# Designing an antibody against a DUF5655 protein

The target is a DUF5655 domain-containing protein, or possibly one domain of it. The site centres on a helix near its C-terminus, together with the tail that follows and a loop from early in the chain.

Target sequence: MVIADYFKSIENLLSNSKLIADKTIDFKEFSRDEGMVTGRLLFFGGFTLNFMEYILIEQQRPKYRFNLSDSKAKLIFRYDNASHHKEIPTFPHHKHLGTQVKPSEEVGLEEVISEIEIMILTESNRQC

Starting antibody Fv: VH: QVQLPESGPRLVKPSETLSLTCSVSGESISKYDFAWTWIRQHPGKGLEWIGNILSNGRTNYSPSLKTRLTISIDTSKNQFYLRLNSATAADTAVYYCARFKQNLSSNTPLTVLYDVWGQGTTVTVSS VL: DIVMTQSPLSLPVTPGEPASISCRSSQSLVFINGLNLLDWYLQKPGQSPQLLIYLDSNRASGVPDRFSGSGSGTYFTLKISRVEAEDVGVYYCMQLAQNPRTFGQGTKVEIK

Modelled complex:
């Protein structure tokens, strides 16, 4: 797999989601096996995901950040692998729930989107 | 392989707290793509959705129970819980835990459903 | 709350004959992408409910093709093309369009 294949998989993921209302995505290919994805996704219900993934093909990702906020820009959760929280058993991988920092496995965009969408579908009180 | 056994007291006195545990086996409750749900069935009547909790701690409650209801989760024990305060005879039911699952964002078939249910536990509220 | 109304509430059947159960919602179950947020569950005697049909018309894994769902908006039908003895139990429709999630009253299917 090369970085272009990963970028295509992200494009397919985002085009198939029924709960993404708007998206701005930037792909940067640095080499055949190295790149970065940044973007903003607006979901049904007013949730906004801002994210970045630095990708090395067939290796653990060196850097990622996923920030979910509500329609009032309040942080709902964040996943990142920054080198700050060395006390957490899954270091450098961790999750922010408001002001709390908790252990997390490494996550990708697909897993984060799934968490957002189940939250939307369990909190929905709208009818079509 | 995934199982959701319910446990807790079979008899609860009026005004006391109804407390149940759902023990999840065969899967991690900390997976973020499921909602962990309580549903009950009254004697001779149908099913009533009580509420759910996500692994991130967010909850949704039935409006009719909300003032008495707490659902909580302990990911280290792979369990989630039901507490219903100020029990009355109307709370007599079989209580089920169930797993809510959705997929609206991939090439695989779209799903919105409850795919795994516990065996149910009967709770009687009686003096 | 969305009220779900099933008909009939009791359905005695002869094995090999077709059966039909209807479910009507007090509000539309259509979601933002055109999906009908309606499931069907079967509770066999002495068992927990089990998923039968999801999103109106899709059979759950392991469900025989004699079961089919159809409908739209506010009116939905579950059909069994040829009832078998193992199909006895109580059938529930469930709406997932809003909270609180609500069920129909149930239809008891039994062999006459």
């Amino acid at each position: 797999m090369v970085i272009a294949d990963y970028f295509k998989s992200i494009e397919n993921l985002l085009s198939n989601s029924k709960l993404i209302a708007d998206k701005t995505i930037d792909f940067k290919e640095f080499s055949r096996d190295e790149g970065m994805v940044t973007g903003r996704l607006l979901f049904f219900g007013g949730f906004t995901l801002n994210f970045m993934e630095y990708i090395l093909i067939e290796q653990q990702r060196p850097k990622y950040r996923f920030n979910l906020s509500d329609s009032k820009a309040k942080l709902i959760f964040r996943y990142d692998n920054a080198s700050h929280h060395k006390e957490i058993p899954t270091f450098p991988h961790h999750k922010h729930l408001g002001t709390q920092v908790k252990p997390s496995e490494e996550v990708g965009l697909e897993e984060v989107i799934s968490e957002i969408e189940i939250m939307i579908l369990t909190e929905s009180n709208r009818q079509c | 392989q995934v199982q959701l056994p319910e446990s807790g007291p079979r008899l609860v006195k009026p005004s006391e707290t109804l407390s149940l545990t759902c023990s999840v086996s065969g899967e991690s409750i900390s997976k973020y793509d499921f909602a962990w749900t309580w549903i009950r069935q009254h004697p001779g009547k149908g099913l009533e959705w009580i509420g759910n909790i996500l692994s991130n701690g967010r909850t949704n409650y039935s409006p009719s129970l909300k003032t008495r209801l707490t659902i909580s989760i302990d990911t280290s024990k792979n369990q989630f819980y039901l507490r219903l305060n100020s029990a009355t005879a109307a709370d007599t039911a079989v209580y089920y835990c169930a797993r809510f699952k959705q997929n609206l964002s991939s090439n695989t078939p779209l799903t919105v459903l409850y795919d795994v249910w516990g065996q149910g536990t009967t709770v009687t509220v009686s003096s | 709350d969305i009220v779900m109304t099933q008909s009939p509430l009791s359905l005695p059947v002869t094995p090999g004959e077709p059966a039909s159960i209807s479910c009507r919602s007090s509000q539309s179950l259509v979601f933002i992408n055109g999906l009908n947020l309606l499931d069907w569950y079967l509770q066999k005697p002495g068992q927990s409910p089990q998923l039968l049909i999801y999103l109106d018309s899709n059979r759950a894994s392991g469900v025989p093709d004699r079961f089919s769902g159809s409908g739209s908006g506010t009116y939905f039908t579950l059909k069994i093309s040829r009832v078998e003895a193992e199909d006895v139990g109580v059938y529930y429709c469930m709406q997932l369009a809003q909270n609180p999630r609500t069920f129909g009253q149930g239809t008891k299917v039994e062999i006459k």

Binder residues are marked HC (heavy chain) or LC (light chain), and unmarked residues belong to the target. Numbering is sequential along each chain. All structures and binding outcomes here are computer predictions, not measurements. Each candidate is built from the best design so far, the reference, and compared with it.

## The rim and the helix face

Q: HC Gly57 has no stable contact, LC Ile32 rests on Phe44 and Cys128, and LC Ala97 grazes Arg126. What do HC G57E, LC I32V and LC A97Y do?

A: Computed binding goes up, and this candidate becomes the reference. HC Glu57 forms a salt bridge with Lys102, LC Val32 keeps the Phe44 contact, and LC Tyr97 lies against Arg126, hydrogen-bonding to it through its backbone. The added contacts may explain the gain.

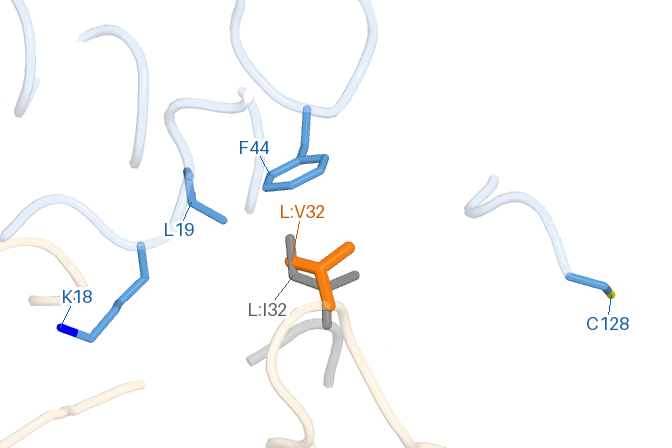
LC I32V near Leu19, Phe44 and Cys128, with the old side chain gray, the new one orange and target residues blue. Here and below, any dashes link polar atoms that lie close in one sampled model; a bond that most other predictions lack is treated as absent in the text.

Q: HC Leu54 covers Ile118 and Met119, while LC Tyr97 holds Arg126. How do HC L54M and LC Y97R fare?

A: Predicted affinity is much lower. HC Met54 keeps the same partners, but LC Arg97 loses Arg126, as does LC Phe31. Repulsion between the arginines is a plausible cause.

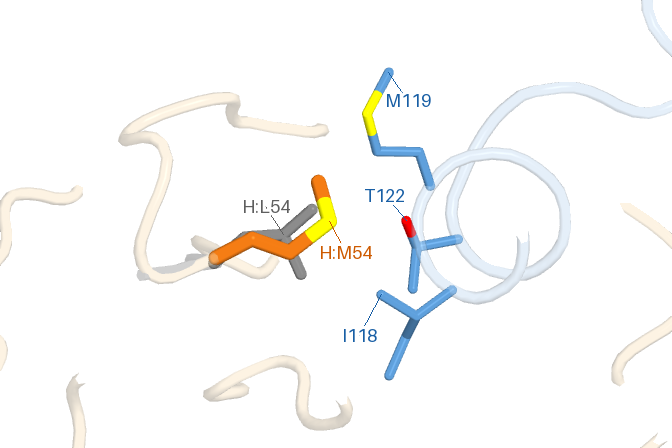
HC L54M beside Ile118, Met119 and Thr122.

Q: Again HC Leu54 covers Ile118 and Met119, and LC Arg101 hydrogen-bonds to the Leu121 backbone. What about HC L54P with LC R101I?

A: The pair is predicted to impair binding. HC Pro54 only skims the helix, and LC Ile101 makes no lasting contact. Proline probably lacks the reach, and isoleucine's side chain cannot donate a hydrogen bond.

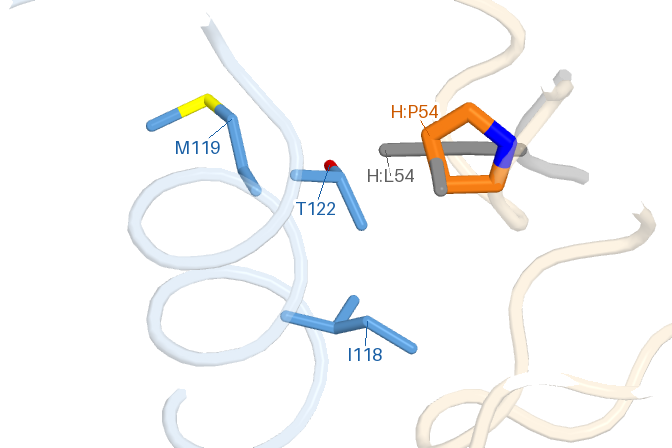
HC L54P beside Ile118, Met119 and Thr122.

## CDR-H1 and the acidic patch

Q: HC Tyr32 lies on Glu111 and Glu115, and HC Leu54 on Ile118 and Met119. What follows from HC Y32I and HC L54N?

A: Computed binding goes down sharply. No reliable pose emerges, though a greasy side chain by the glutamates and a polar one by Ile118 both seem ill matched.

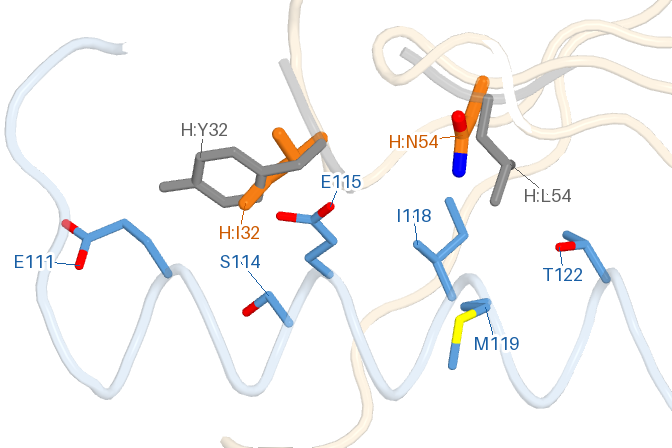
HC Y32I and HC L54N near Glu111, Glu115, Ile118 and Met119.

Q: HC Tyr32 meets the glutamates, LC Val32 meets Phe44, and HC Leu104 touches Lys18, Leu19 and Leu121, with a backbone-to-backbone hydrogen bond to Lys18. How do HC Y32S, HC L104P and LC V32G compare?

A: Predicted affinity is far lower. HC Ser32 hydrogen-bonds to Glu115, but HC Pro104 leaves its old partners and LC Gly32 scarcely reaches Phe44. Lost packing and proline's missing backbone NH may both contribute.

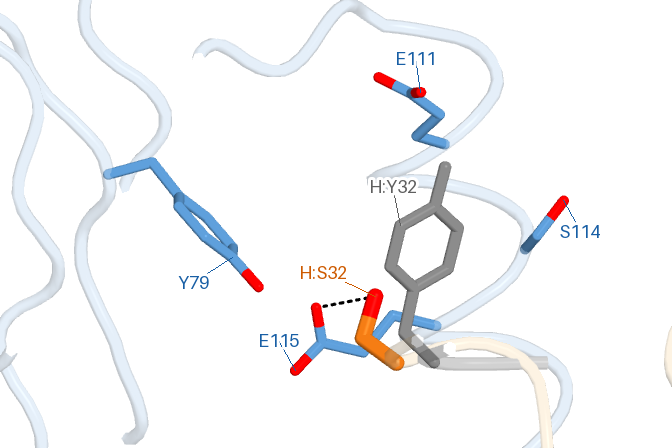
HC Y32S near Tyr79, Glu111 and Glu115.

Q: HC Asn60 hydrogen-bonds to the Thr122 backbone, with HC Tyr32 still on the glutamates. What do HC Y32D and HC N60Q bring?

A: They are predicted to impair binding severely, and the placement is uncertain. Aspartate would face like charges, and glutamine may be too long for the backbone bond.

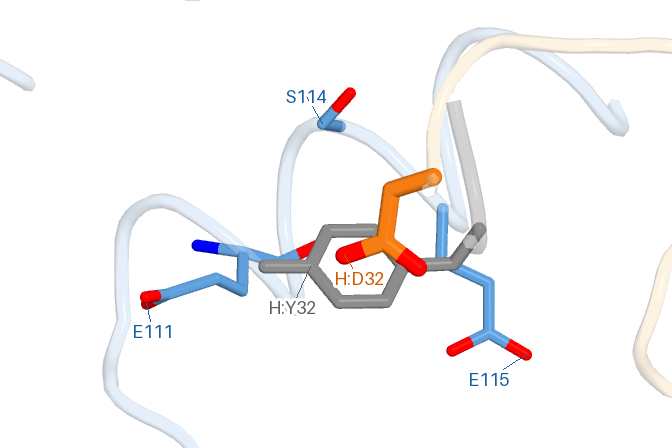
HC Y32D overlaid on the reference pose, near Glu111, Ser114 and Glu115.

Q: Next to HC Tyr32 and its glutamates, HC Asp33 brushes Ser114 and Ile118. What happens with HC Y32H and HC D33N?

A: Predicted affinity is higher, and both substitutions join the reference. HC His32 stays on both glutamates and hydrogen-bonds to Glu115, while HC Asn33 remains peripheral. The new bond could help, as could removing a negative charge near an acidic surface.

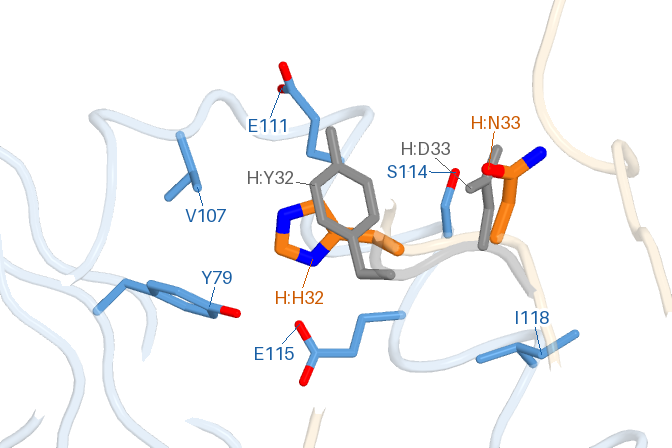
HC Y32H and HC D33N near Glu111, Ser114, Glu115 and Ile118.

## CDR-H3 and CDR-L1

Q: HC Lys101 has no regular partner, HC Gln102 bonds to the Ser114 backbone and spans Glu117, Ile118 and Leu121, and LC Phe31 touches Leu19 and Arg126. What do HC K101T, HC Q102A and LC F31Y change?

A: Computed binding is about the same, so the reference stays. HC Thr101 and HC Ala102 make only faint contact, and LC Tyr31 sits on Leu19 and Leu121. A new bond from the HC Leu104 backbone to Glu117 may help offset the losses.

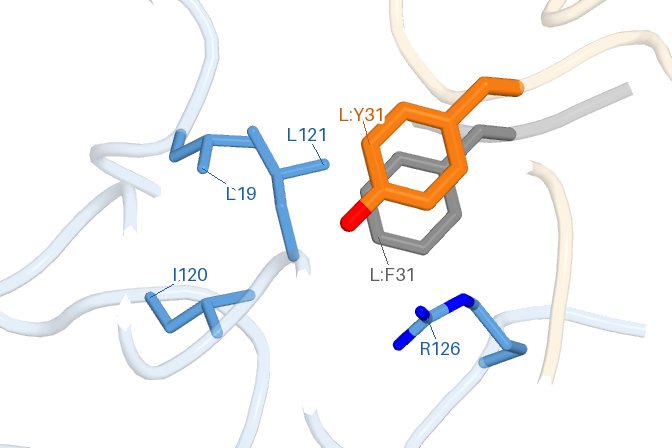
LC F31Y near Leu19, Leu121 and Arg126.

Q: HC Phe34 grazes Ile118, HC Phe100 covers Ile118, Leu121 and Thr122, and LC Phe31 touches Leu19 and Arg126. How do HC F34L, HC F100L and LC F31Y do?

A: Computed binding goes down. HC Leu34 stays marginal, HC Leu100 keeps only Ile118, and LC Tyr31 only Leu19. Reduced cover of the helix is a likely factor, and HC Leu104 also loses its Lys18 bond.

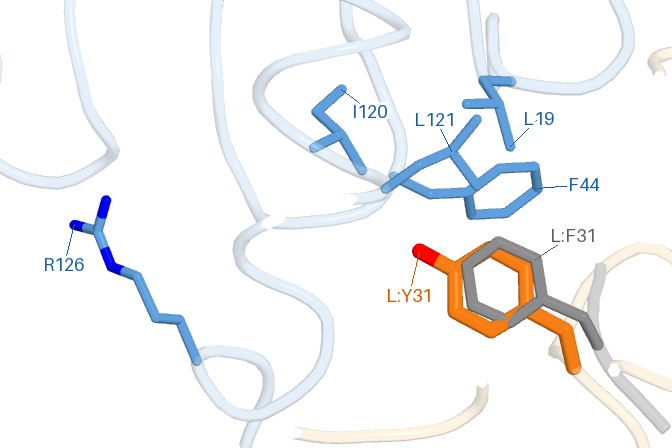
LC F31Y near Leu19, Phe44, Leu121 and Arg126.

Q: HC Asn60 bonds to Thr122, HC Val112 brushes Leu121, and LC Phe31 rests on Leu19 and Arg126. What comes of HC N60G, HC V112L and LC F31D?

A: Predicted affinity is much lower, with no dependable pose. Glycine removes a bonding side chain and aspartate would put charge against Leu19, so either may be costly.

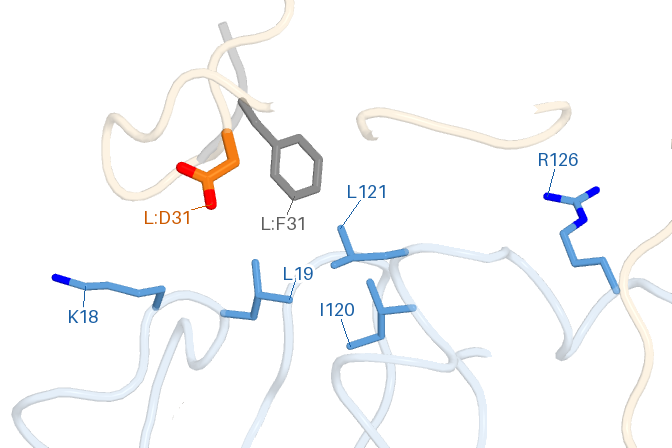
LC F31D near Lys18, Leu19, Leu121 and Arg126.

Q: LC Leu96 lightly touches Leu121 and Arg126, and LC Phe31 rests on Leu19 and Arg126. What about LC F31Y with LC L96G?

A: This candidate is predicted to impair binding. LC Tyr31 keeps both partners and adds Phe44, LC Gly96 stays marginal, and HC Leu104 loses its Lys18 bond. Since the tyrosine was tolerated once before, glycine may be loosening the loops.

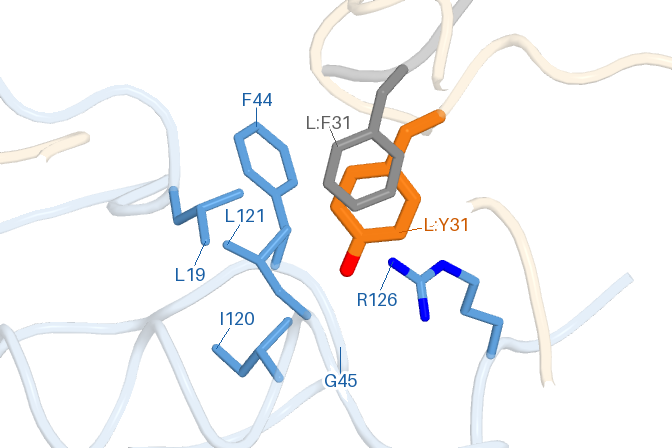
LC F31Y near Leu19, Phe44, Leu121 and Arg126.

## Around the helix end

Q: LC Asn99 and LC Arg101 hydrogen-bond to the backbones of Thr122 and Leu121, respectively. How do LC N99H and LC R101T fare?

A: Computed binding goes down. Both bonds vanish, which probably outweighs any relief from removing a positive charge near Arg126.

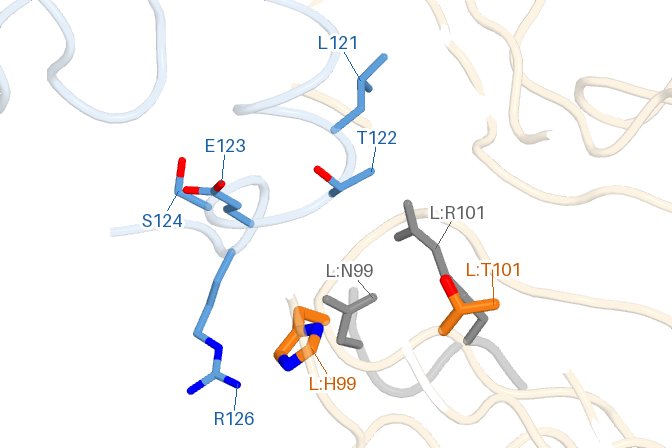
LC N99H and LC R101T near Leu121, Thr122 and Arg126.

Q: HC Arg58 lies on Met119 and forms a salt bridge with Glu123, while LC Arg101 bonds to Leu121. What do HC R58K and LC R101L do?

A: Predicted affinity is far lower. HC Lys58 preserves its contacts, but LC Leu101 disengages, and CDR-H3 loses its bonds to Ser114 and Lys18. This suggests that LC Arg101 matters, without clearing the lysine.

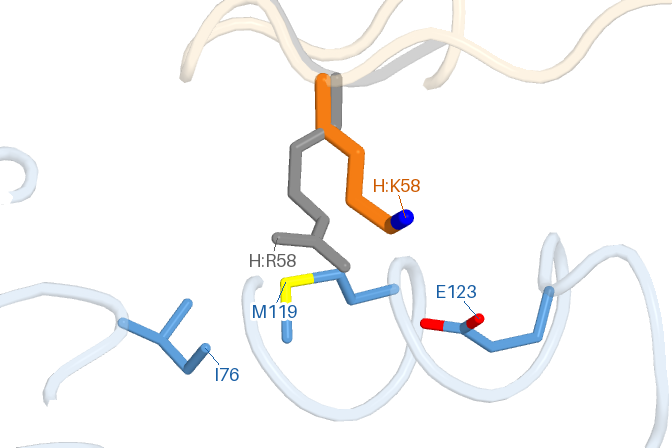
HC R58K near Ile76, Met119 and Glu123.

Q: HC Phe34 grazes Ile118, HC Asn60 bonds to Thr122, and HC Phe100 covers Ile118, Leu121 and Thr122. What follows from HC F34W, HC N60G and HC F100S?

A: Computed binding goes down steeply, and the pose cannot be trusted. Losing both a central ring and a hydrogen bond is a likely reason.

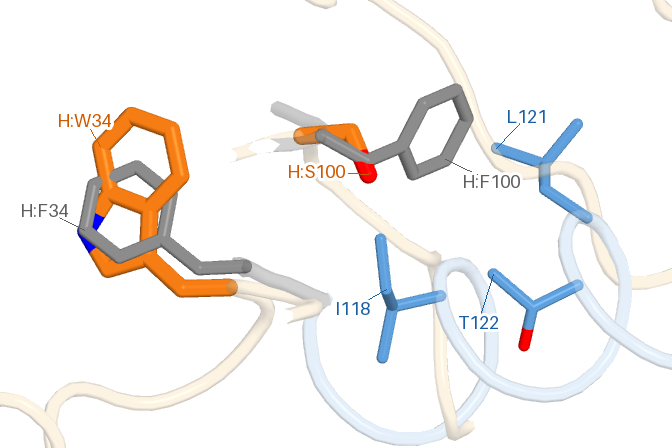
HC F100S and HC F34W overlaid on the reference pose, near Ile118, Leu121 and Thr122.

Q: HC Ser106 skims Asn16 and Glu110, and HC Asn60 bonds to the Thr122 backbone. How do HC N60D and HC S106K compare?

A: They are predicted to impair binding, even though HC Lys106 gains a salt bridge with Glu110. HC Asp60 switches to Ser124, probably because a carboxylate cannot donate to a backbone carbonyl.

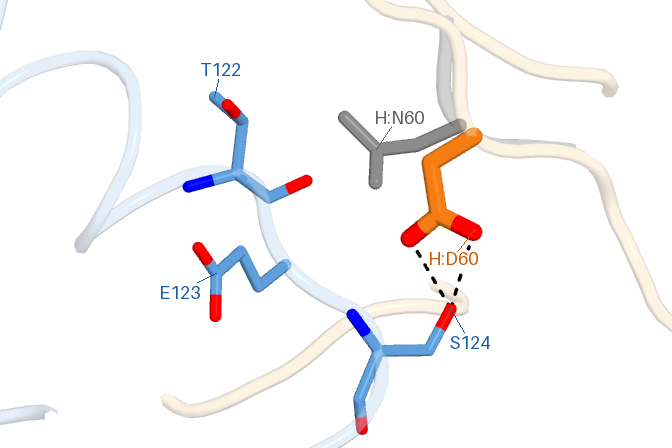
HC N60D near Thr122, Glu123 and Ser124.

## Along the helix and into the tail

Q: HC His32 engages Glu111 and Glu115, HC Asn33 brushes Ser114 and Ile118, and HC Phe100 covers Ile118, Leu121 and Thr122. What about HC H32R, HC N33L and HC F100N?

A: Predicted affinity is much lower, and no convincing pose forms. Arginine's charge should suit the glutamates, so its length or the loss of the HC Phe100 ring may be responsible.

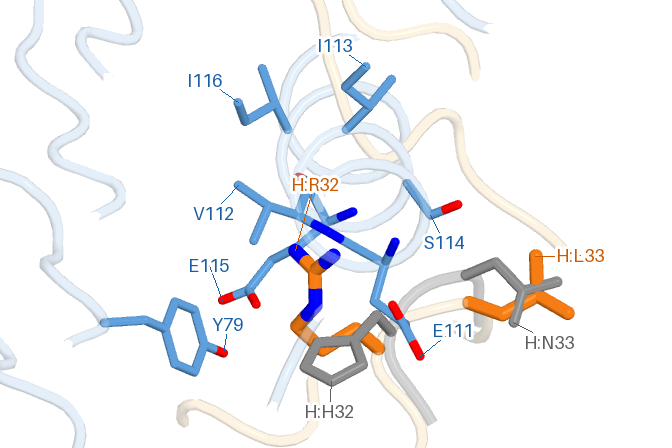
HC H32R and HC N33L overlaid on the reference pose, near Glu111, Ser114 and Glu115.

Q: HC Asn52 grazes Thr122, and LC Asn99 bonds to that residue's backbone and touches Ser124. What do HC N52D and LC N99L bring?

A: Computed binding goes down. HC Asp52 remains peripheral, while LC Leu99 lies along Thr122 to Ser124 and forms a backbone bond with Glu123. These gains apparently fail to repay the loss of both Thr122 bonds and the HC Arg58 salt bridge.

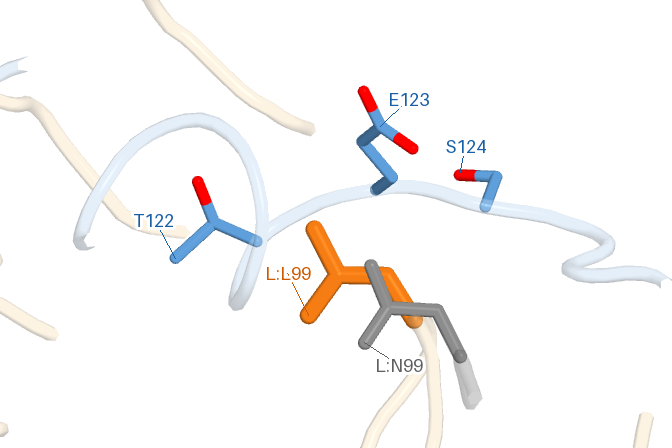
LC N99L near Thr122, Glu123 and Ser124.

## What the target wants

The best design is the reference that gained HC Y32H and HC D33N, on top of HC G57E, LC I32V and LC A97Y. Its predicted affinity is far higher than at the start, and its interface is modelled with confidence.

Final design: VH: QVQLPESGPRLVKPSETLSLTCSVSGESISKHNFAWTWIRQHPGKGLEWIGNILSNERTNYSPSLKTRLTISIDTSKNQFYLRLNSATAADTAVYYCARFKQNLSSNTPLTVLYDVWGQGTTVTVSS VL: DIVMTQSPLSLPVTPGEPASISCRSSQSLVFVNGLNLLDWYLQKPGQSPQLLIYLDSNRASGVPDRFSGSGSGTYFTLKISRVEAEDVGVYYCMQLYQNPRTFGQGTKVEIK

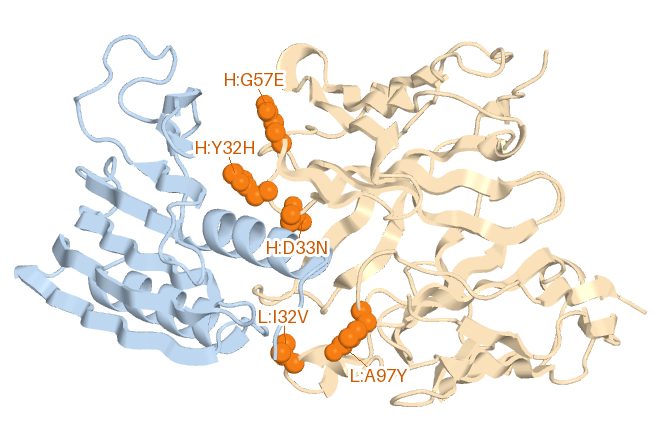
The final complex, with the target pale blue, the binder pale orange and side chains that differ from the start as orange spheres.

Every candidate combines substitutions, so preferences at single positions are inferences. The predictions favor hydrophobic cover for Ile118, Met119 and Leu121 from HC Leu54, HC Phe100 and HC Leu104, with an aromatic LC Phe31 on Leu19 and LC Val32 on Phe44.

At the helix end, they favor hydrogen-bond donors to the backbone: HC Asn60 and LC Asn99 for Thr122, and LC Arg101 for Leu121. Every candidate altering any of these has lower computed binding. Nearby, HC Arg58 pairs with Glu123 and LC Tyr97 meets Arg126. By Glu111 and Glu115, the favored arrangement is a polar ring at HC 32 with a neutral neighbor at HC 33.

The predictions argue against acidic residues facing that patch, arginine at LC 97, proline at HC 54 or HC 104, a smaller side chain at HC 100, and trading the bonds at the helix end for contacts on the tail.